# Mutating a helical minibinder against MT2917

A tyrosine on a loop of the target sat between two helices of the starting binder and touched both. The target was the UPF0039 protein MT2917 from Mycobacterium tuberculosis, and the binder was a 68-residue minibinder. Every structure and every effect on binding described here was predicted computationally, not measured.

Target sequence: MTEALRRVWAKDLDARALYELLKLRVEVFVVEQACPYPELDGRDLLAETRHFWLETPDGEVTCTLRLMEEHAGGEKVFRIGRLCTKRDARGQGHSNRLLCAALAEVGDYPCRIDAQAYLTAMYAQHGFVRDGDEFLDDGIPHVPMLRPGSGQVERP

Starting binder: MSAEEAWRWFERELEEFREANRGNPDAVRRGVERIQELRREYEAAGGSVDELWDWFEQALFRFLKRLQ

The two are predicted to dock like this:
């Protein structure tokens, strides 16, 4: 049975859906990862934020991703973050499915992530390249990565 | 092998690494390297990392935290 993919602007989320997305994020990023921090960072309801998620036929959220817009030097750059999969739903390619859906919406715009250092090879398969020095977040190495504009591999 | 079987293999290897590196101030950096070694071994054996991505993304953060 295949989870349904949902994509919603932050402004169109109802409170129930928002609650379920945030519940999953807190379960994973704060509780499972044992990392006490203010996971709700004020960006979930910005006008240009989109939320992607997978849900089972009975409405359980199993994977979620947040797509945001940033403006650097007057240019739009997307940012992907908060990608997580519910523990008992792992091993089914859910993260990759949501990442691909978000990147399809990113289209030809550049896109940024801060990747945990052990995930850089996986993001590289989607066109991300290192874009800055490694840094520590809660003692864990991270690498800022950029998927260049257009998402193009090669042009004549 | 199934993604769950592959993950259990990763867990066993990483626990062995953790025990061998107890008290090592460089354990987190070495742990990242060890994860990459295991990923390459899995791929060389024909495994697909796409199936393990959500395990890598979520459970390995906790593993590295336990290394300090």

That tyrosine was target Y118. Binder helix 3 supplied most of the remaining interface, running from target L99 and M122, past R90, to I140. Each variant was built on and compared with the parent sequence, the best design up to that point.

## W53M, F56I and L60F

Together, W53M, F56I and L60F in helix 3 scored below the parent sequence. Binder W53 had rested against target N96, L99, M122, Y123 and H126, F56 against target L119 and M122, and L60 against target Y118. The variant could not be placed reliably, leaving the cause unresolved.

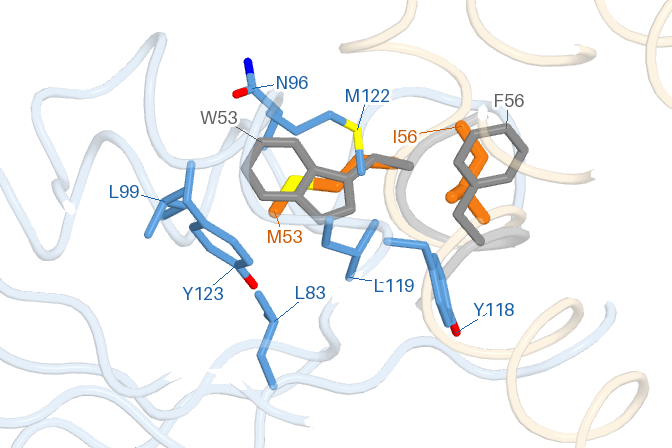
W53M and F56I near target L99, Y118 and M122, with old side chains gray, new ones orange and target residues blue. Each close-up shows one of several predicted models, with close polar atoms joined by dashes; the text goes by what most predictions agree on, which may be fewer bonds.

## W53M

W53M alone scored about level with the parent sequence and was not kept. Methionine retained target N96, L99, M122 and Y123, exchanging H126 for S95. A flexible nonpolar chain apparently served this patch as well as tryptophan, which implicated F56I, L60F or the combination in the preceding loss.

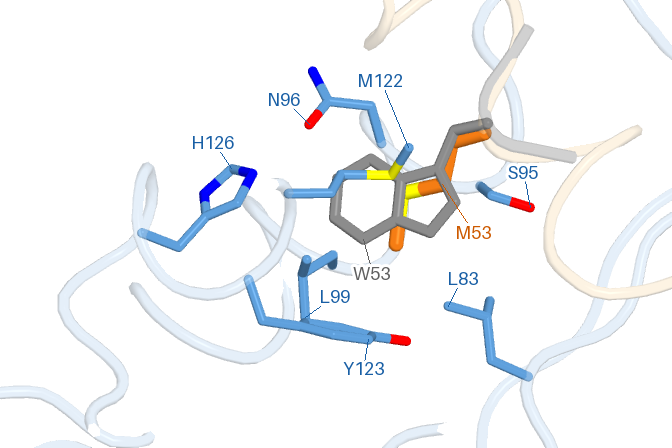
W53M beside target S95, L99, M122 and H126.

## Q36E, W53M and Q68L

Combining Q36E, W53M and Q68L was computed to be neutral, and the parent sequence stayed. In helix 2, binder E36 still touched target Y118 but lacked glutamine's hydrogen bonds to the target backbone at A117 and Y118. The binder's terminal L68 only grazed target D138 and G139.

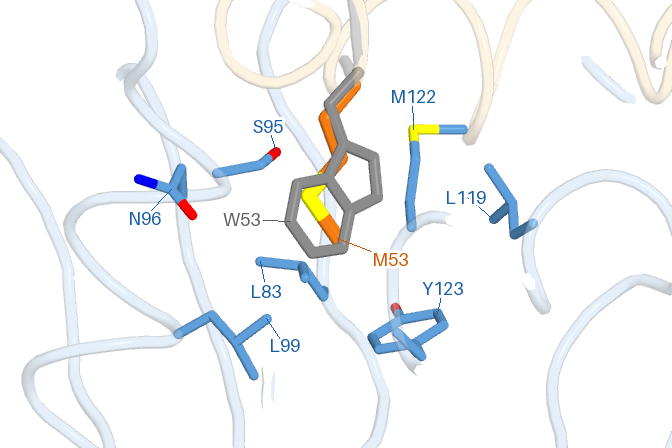
W53M among target S95, L99, M122 and Y123.

## S48D, W53M and A59G

The variant carrying S48D, W53M and A59G scored far below the parent sequence. Binder S48, in the loop before helix 3, had made no lasting contact, and A59 had only brushed target E32 and R90. No dependable complex emerged, and those sparse contacts did not explain the drop.

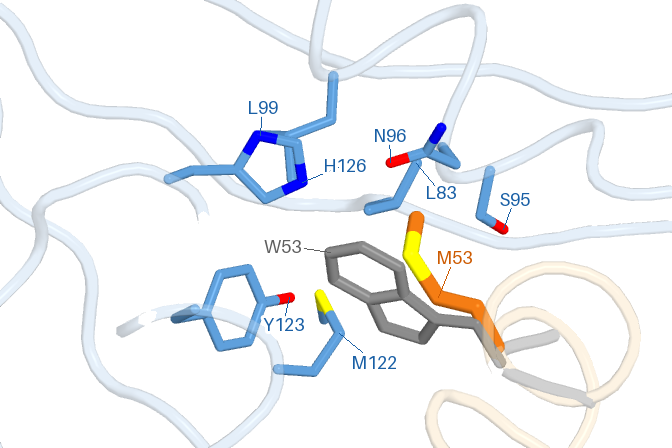
W53M with target N96, L99, M122 and Y123.

## S48D, W53M and A59D

S48D, W53M and A59D were jointly computed to be favorable and entered the parent sequence. Binder D59 formed a salt bridge with target R90, despite lying near the like-charged target E32. Binder M53 occupied the same patch as before, while D48 made no lasting contact.

Only position 59 separated this variant from the preceding one, so aspartate clearly outscored glycine in this background, perhaps through the salt bridge. The contribution of S48D was not isolated.

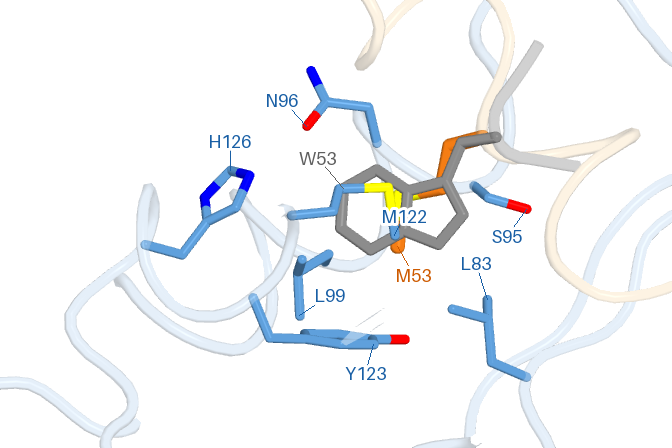
W53M against target S95, N96, L99 and M122.

## Q36E, R39Q and R62A

With Q36E, R39Q and R62A, the design scored above the parent sequence, and all three were carried forward. Binder E36 gave up a hydrogen bond to the target A117 backbone. Binder R39 had hardly reached target A121, whereas Q39 bonded to the target Y118 backbone.

Binder R62 had paired with target E32 but also lay near target R87 and R90, and alanine removed both attraction and repulsion. Relief of that repulsion or the new hydrogen bond could have helped, but neither was tested alone.

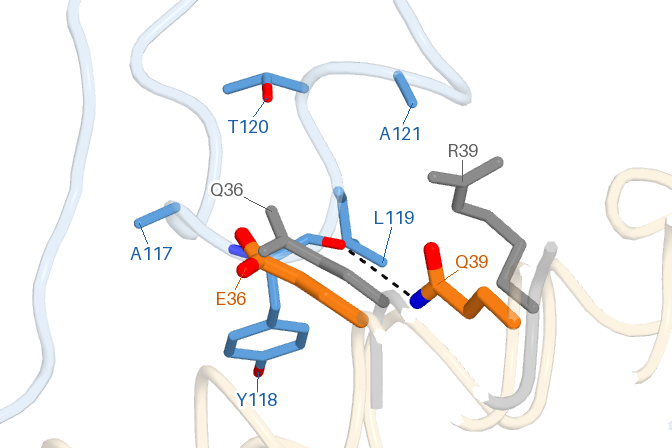
Q36E and R39Q beside target A117, Y118 and A121.

## Q39F, W55S and L64I

Q39F, W55S and L64I were computed to be strongly unfavorable as a set. No reliable binding arrangement was predicted. Phenylalanine could not reproduce binder Q39's side-chain hydrogen bonding, serine offered little of the surface W55 had laid on target R90 and G91, and isoleucine reshaped a contact with target Y118 and I140. Any of these might have contributed.

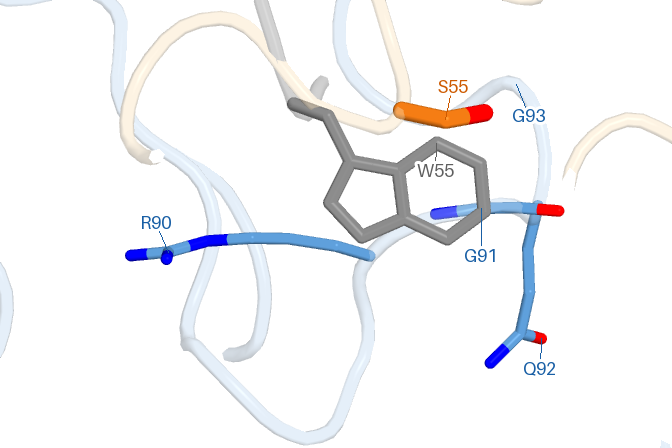
W55S by target R90, G91, Q92 and G93.

## V32F, D59Q and K65V

Introducing V32F, D59Q and K65V gave a variant that scored far below the parent sequence. Its placement was uncertain. The mutations removed the charges that had paired binder D59 with target R90 and binder K65 with target D138, and enlarged a helix 2 residue lying against target Y118 and P141. Lost attraction and crowding were both plausible causes.

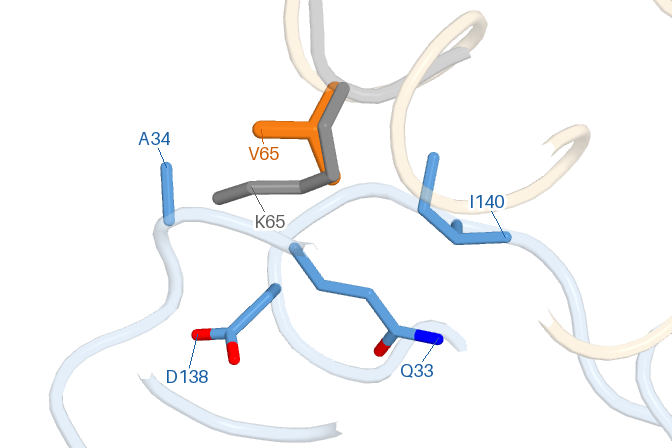
K65V near target Q33, A34, D138 and I140.

## E57H

E57H was computed to be probably unfavorable and was not adopted. In the middle of helix 3, histidine preserved glutamate's contact with target L83 and its hydrogen bond to target Y123, and also reached target L119. Elsewhere, binder E36 lost target Y118 and binder D54 lost a bond to target G93. The local contacts offered no clear explanation.

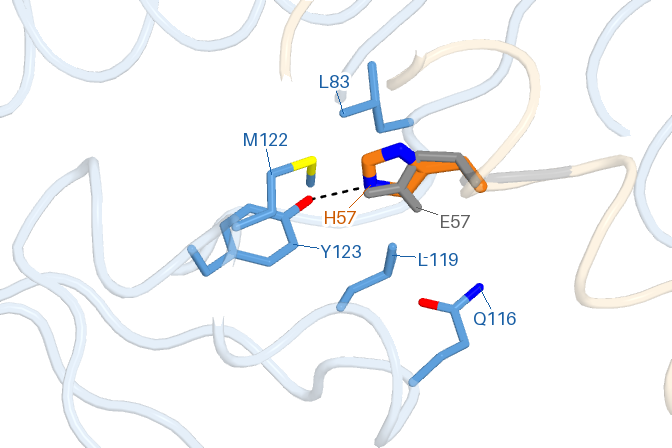
E57H among target L83, Q116, L119 and Y123.

## W55Y, D59G and L60A

W55Y, D59G and L60A together scored on a par with the parent sequence, which was retained. Binder Y55 still covered target R90 and G91, and A60 still reached target Y118. Binder G59 lost the salt bridge, so that pairing was dispensable here, and glycine at this position was not always costly.

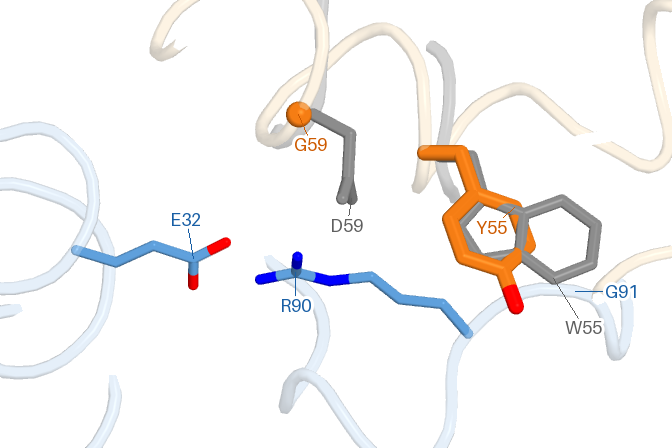
W55Y and D59G beside target E32, R90 and G91.

## W55F

The single mutation W55F scored above the parent sequence and was carried forward. Phenylalanine lay on target R90 and G91 as tryptophan had. Binder A3 gained contact with target G91, and binder E57 added a hydrogen bond to target Q116. The smaller ring may have let neighboring residues settle more closely.

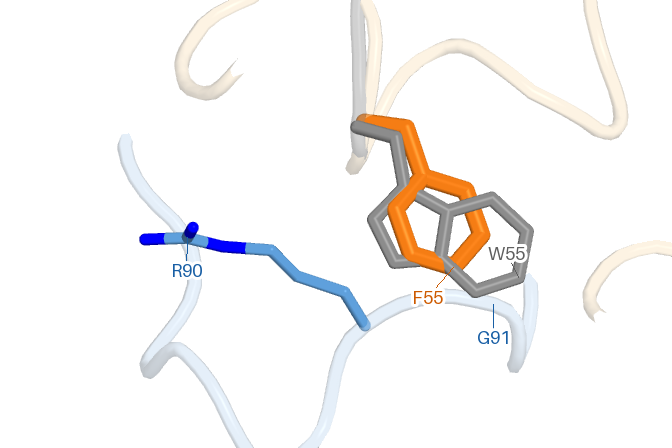
W55F against target R90 and G91.

## F55Y

F55Y made no appreciable computed difference, so F55 remained. Tyrosine covered the same target residues, R90 and G91, suggesting that a six-membered ring suited this loop with or without a hydroxyl.

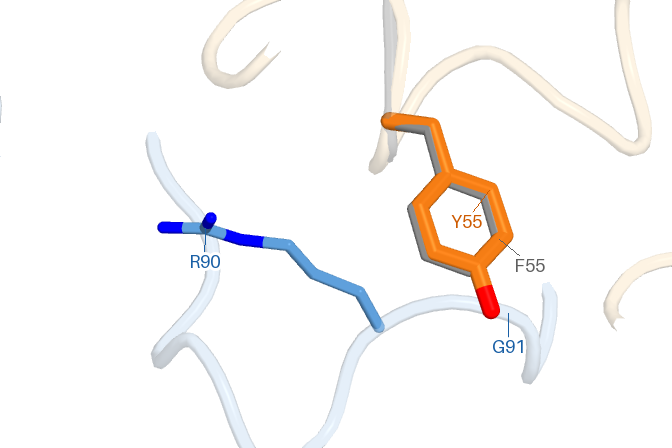
F55Y next to target R90 and G91.

## Q58D

The Q58D variant scored about the same as the parent sequence and was set aside. Aspartate kept contact with target V28, C84 and R90 and the bond to the target T85 backbone. It lost the bond to target L83 but formed a salt bridge with target R90, possibly an even trade.

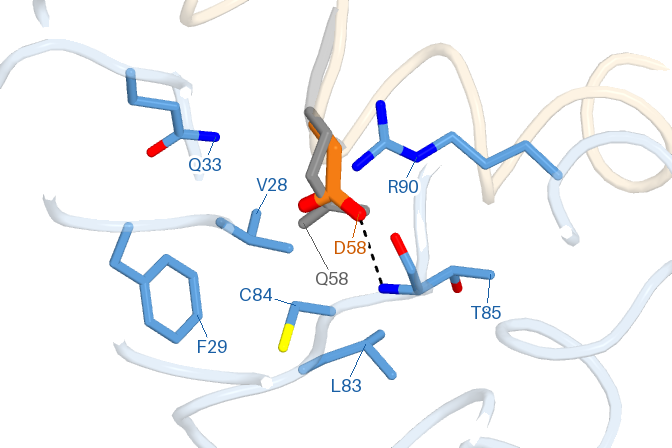
Q58D among target V28, L83, C84, T85 and R90.

## V32Q, F55Y and D59G

V32Q, F55Y and D59G were computed to be neutral overall and were not kept. Binder Q32 held target Y118 but no longer P141, while binder Y55 maintained the ring's contacts. Binder G59 had no lasting partner, so the salt bridge was again lost without a net penalty.

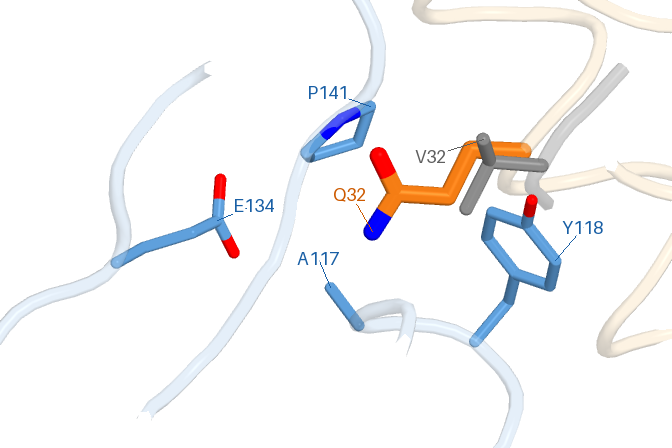
V32Q near target A117, Y118, E134 and P141.

## D54L, E57P and L60E

A variant with D54L, E57P and L60E scored far below the parent sequence. Binder D54 had hydrogen-bonded to target T85, S95 and the backbone from G91 to S95. Leucine could not make those bonds and lay against target S95, N96 and M122 in a shifted complex.

Binder P57 lost the bonds to target Q116 and Y123 and may have distorted helix 3, while binder E60 still touched target Y118. The lost polar network was a plausible cause, though no mutation was isolated.

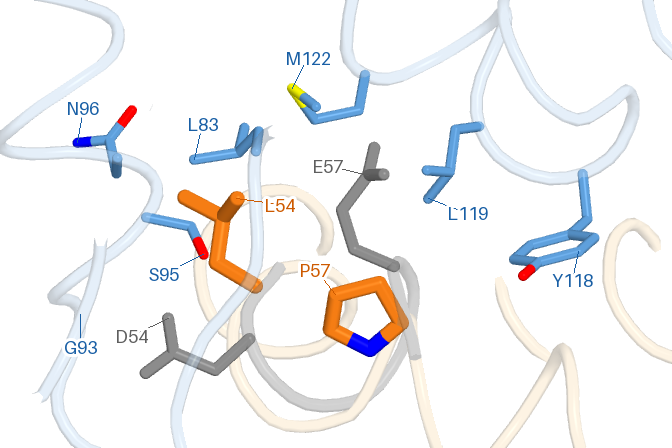
D54L and E57P with target G93, S95, Y118 and L119.

## M53H

M53H was computed to be unfavorable. Histidine gained a hydrogen bond to target Y123 but lost target N96 and L99. Since both tryptophan and methionine had reached L99, nonpolar reach into this patch seemed more valuable than an added polar bond.

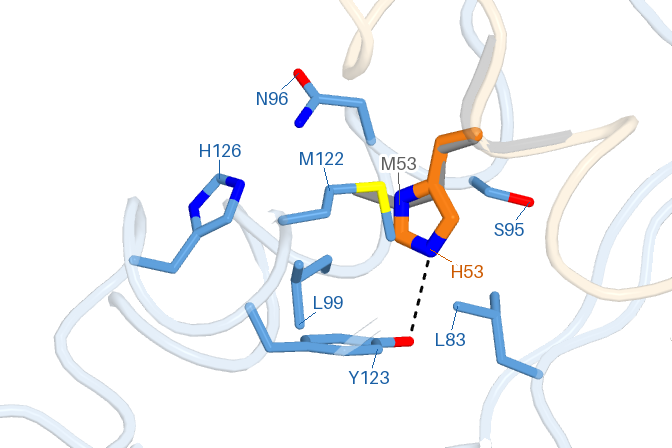
M53H beside target S95, L99, M122 and Y123.

## Q39W, F55W and Q58G

The combination of Q39W, F55W and Q58G scored below the parent sequence. Binder W39 kept the bond to target Y118, but binder G58 lost the bonds to target L83 and T85 and only skimmed target V28, E32 and R90. F55W also reversed a favorable mutation, so the missing glutamine could not take all the blame.

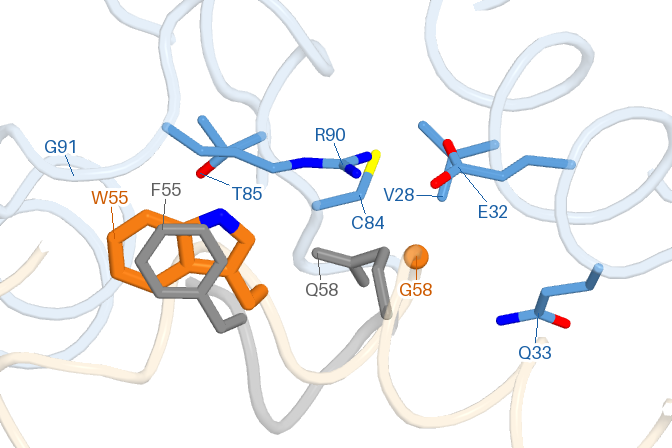
Q58G and F55W near target V28, C84, T85 and R90.

## The resulting design and what the target favored

The best design was the W55F variant, which scored far above the start. It carried Q36E, R39Q, S48D, W53M, W55F, A59D and R62A.

Final binder: MSAEEAWRWFERELEEFREANRGNPDAVRRGVERIEELQREYEAAGGDVDELMDFFEQDLFAFLKRLQ

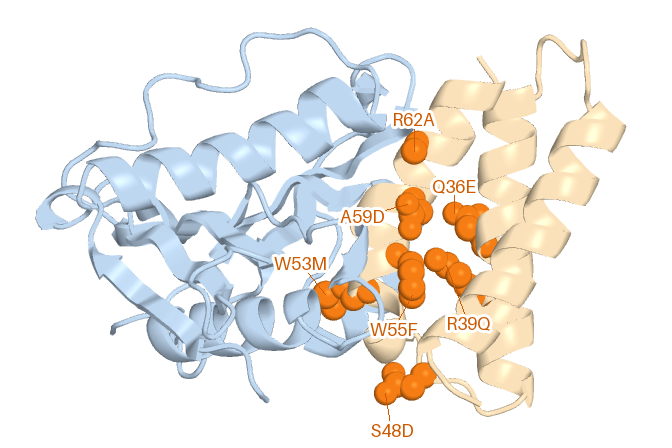
The final complex, with the target pale blue, the binder pale orange and side chains that differ from the start as orange spheres.

The predictions favored an interface carried by binder helix 3. Position 53 suited methionine or tryptophan against target L99 and M122. Position 55 suited an aromatic ring over target R90 and G91, with phenylalanine above tryptophan and tyrosine about equal to phenylalanine. Binder D54, E57 and Q58 formed the polar center, and aspartate was also accepted at 58. Binder D59 paired with target R90 but was replaceable in two variants carrying Y55.

Binder V32, I35, E36, Q39, L60 and L64 surrounded target Y118, with glutamine at 32 and alanine at 60 tolerated in combinations. Binder F61 and K65 met target I140, and K65 paired with target D138, though neither was tested alone. Removing the binder arginines at 39 and 62 was favored together with Q36E.

The predictions argued against histidine at binder position 53, and probably at 57. On the weaker evidence of combined mutations, they also discouraged leucine at 54, proline at 57, very small residues at 55 or 58, a bulky ring at 32 and loss of the positive charge at 65.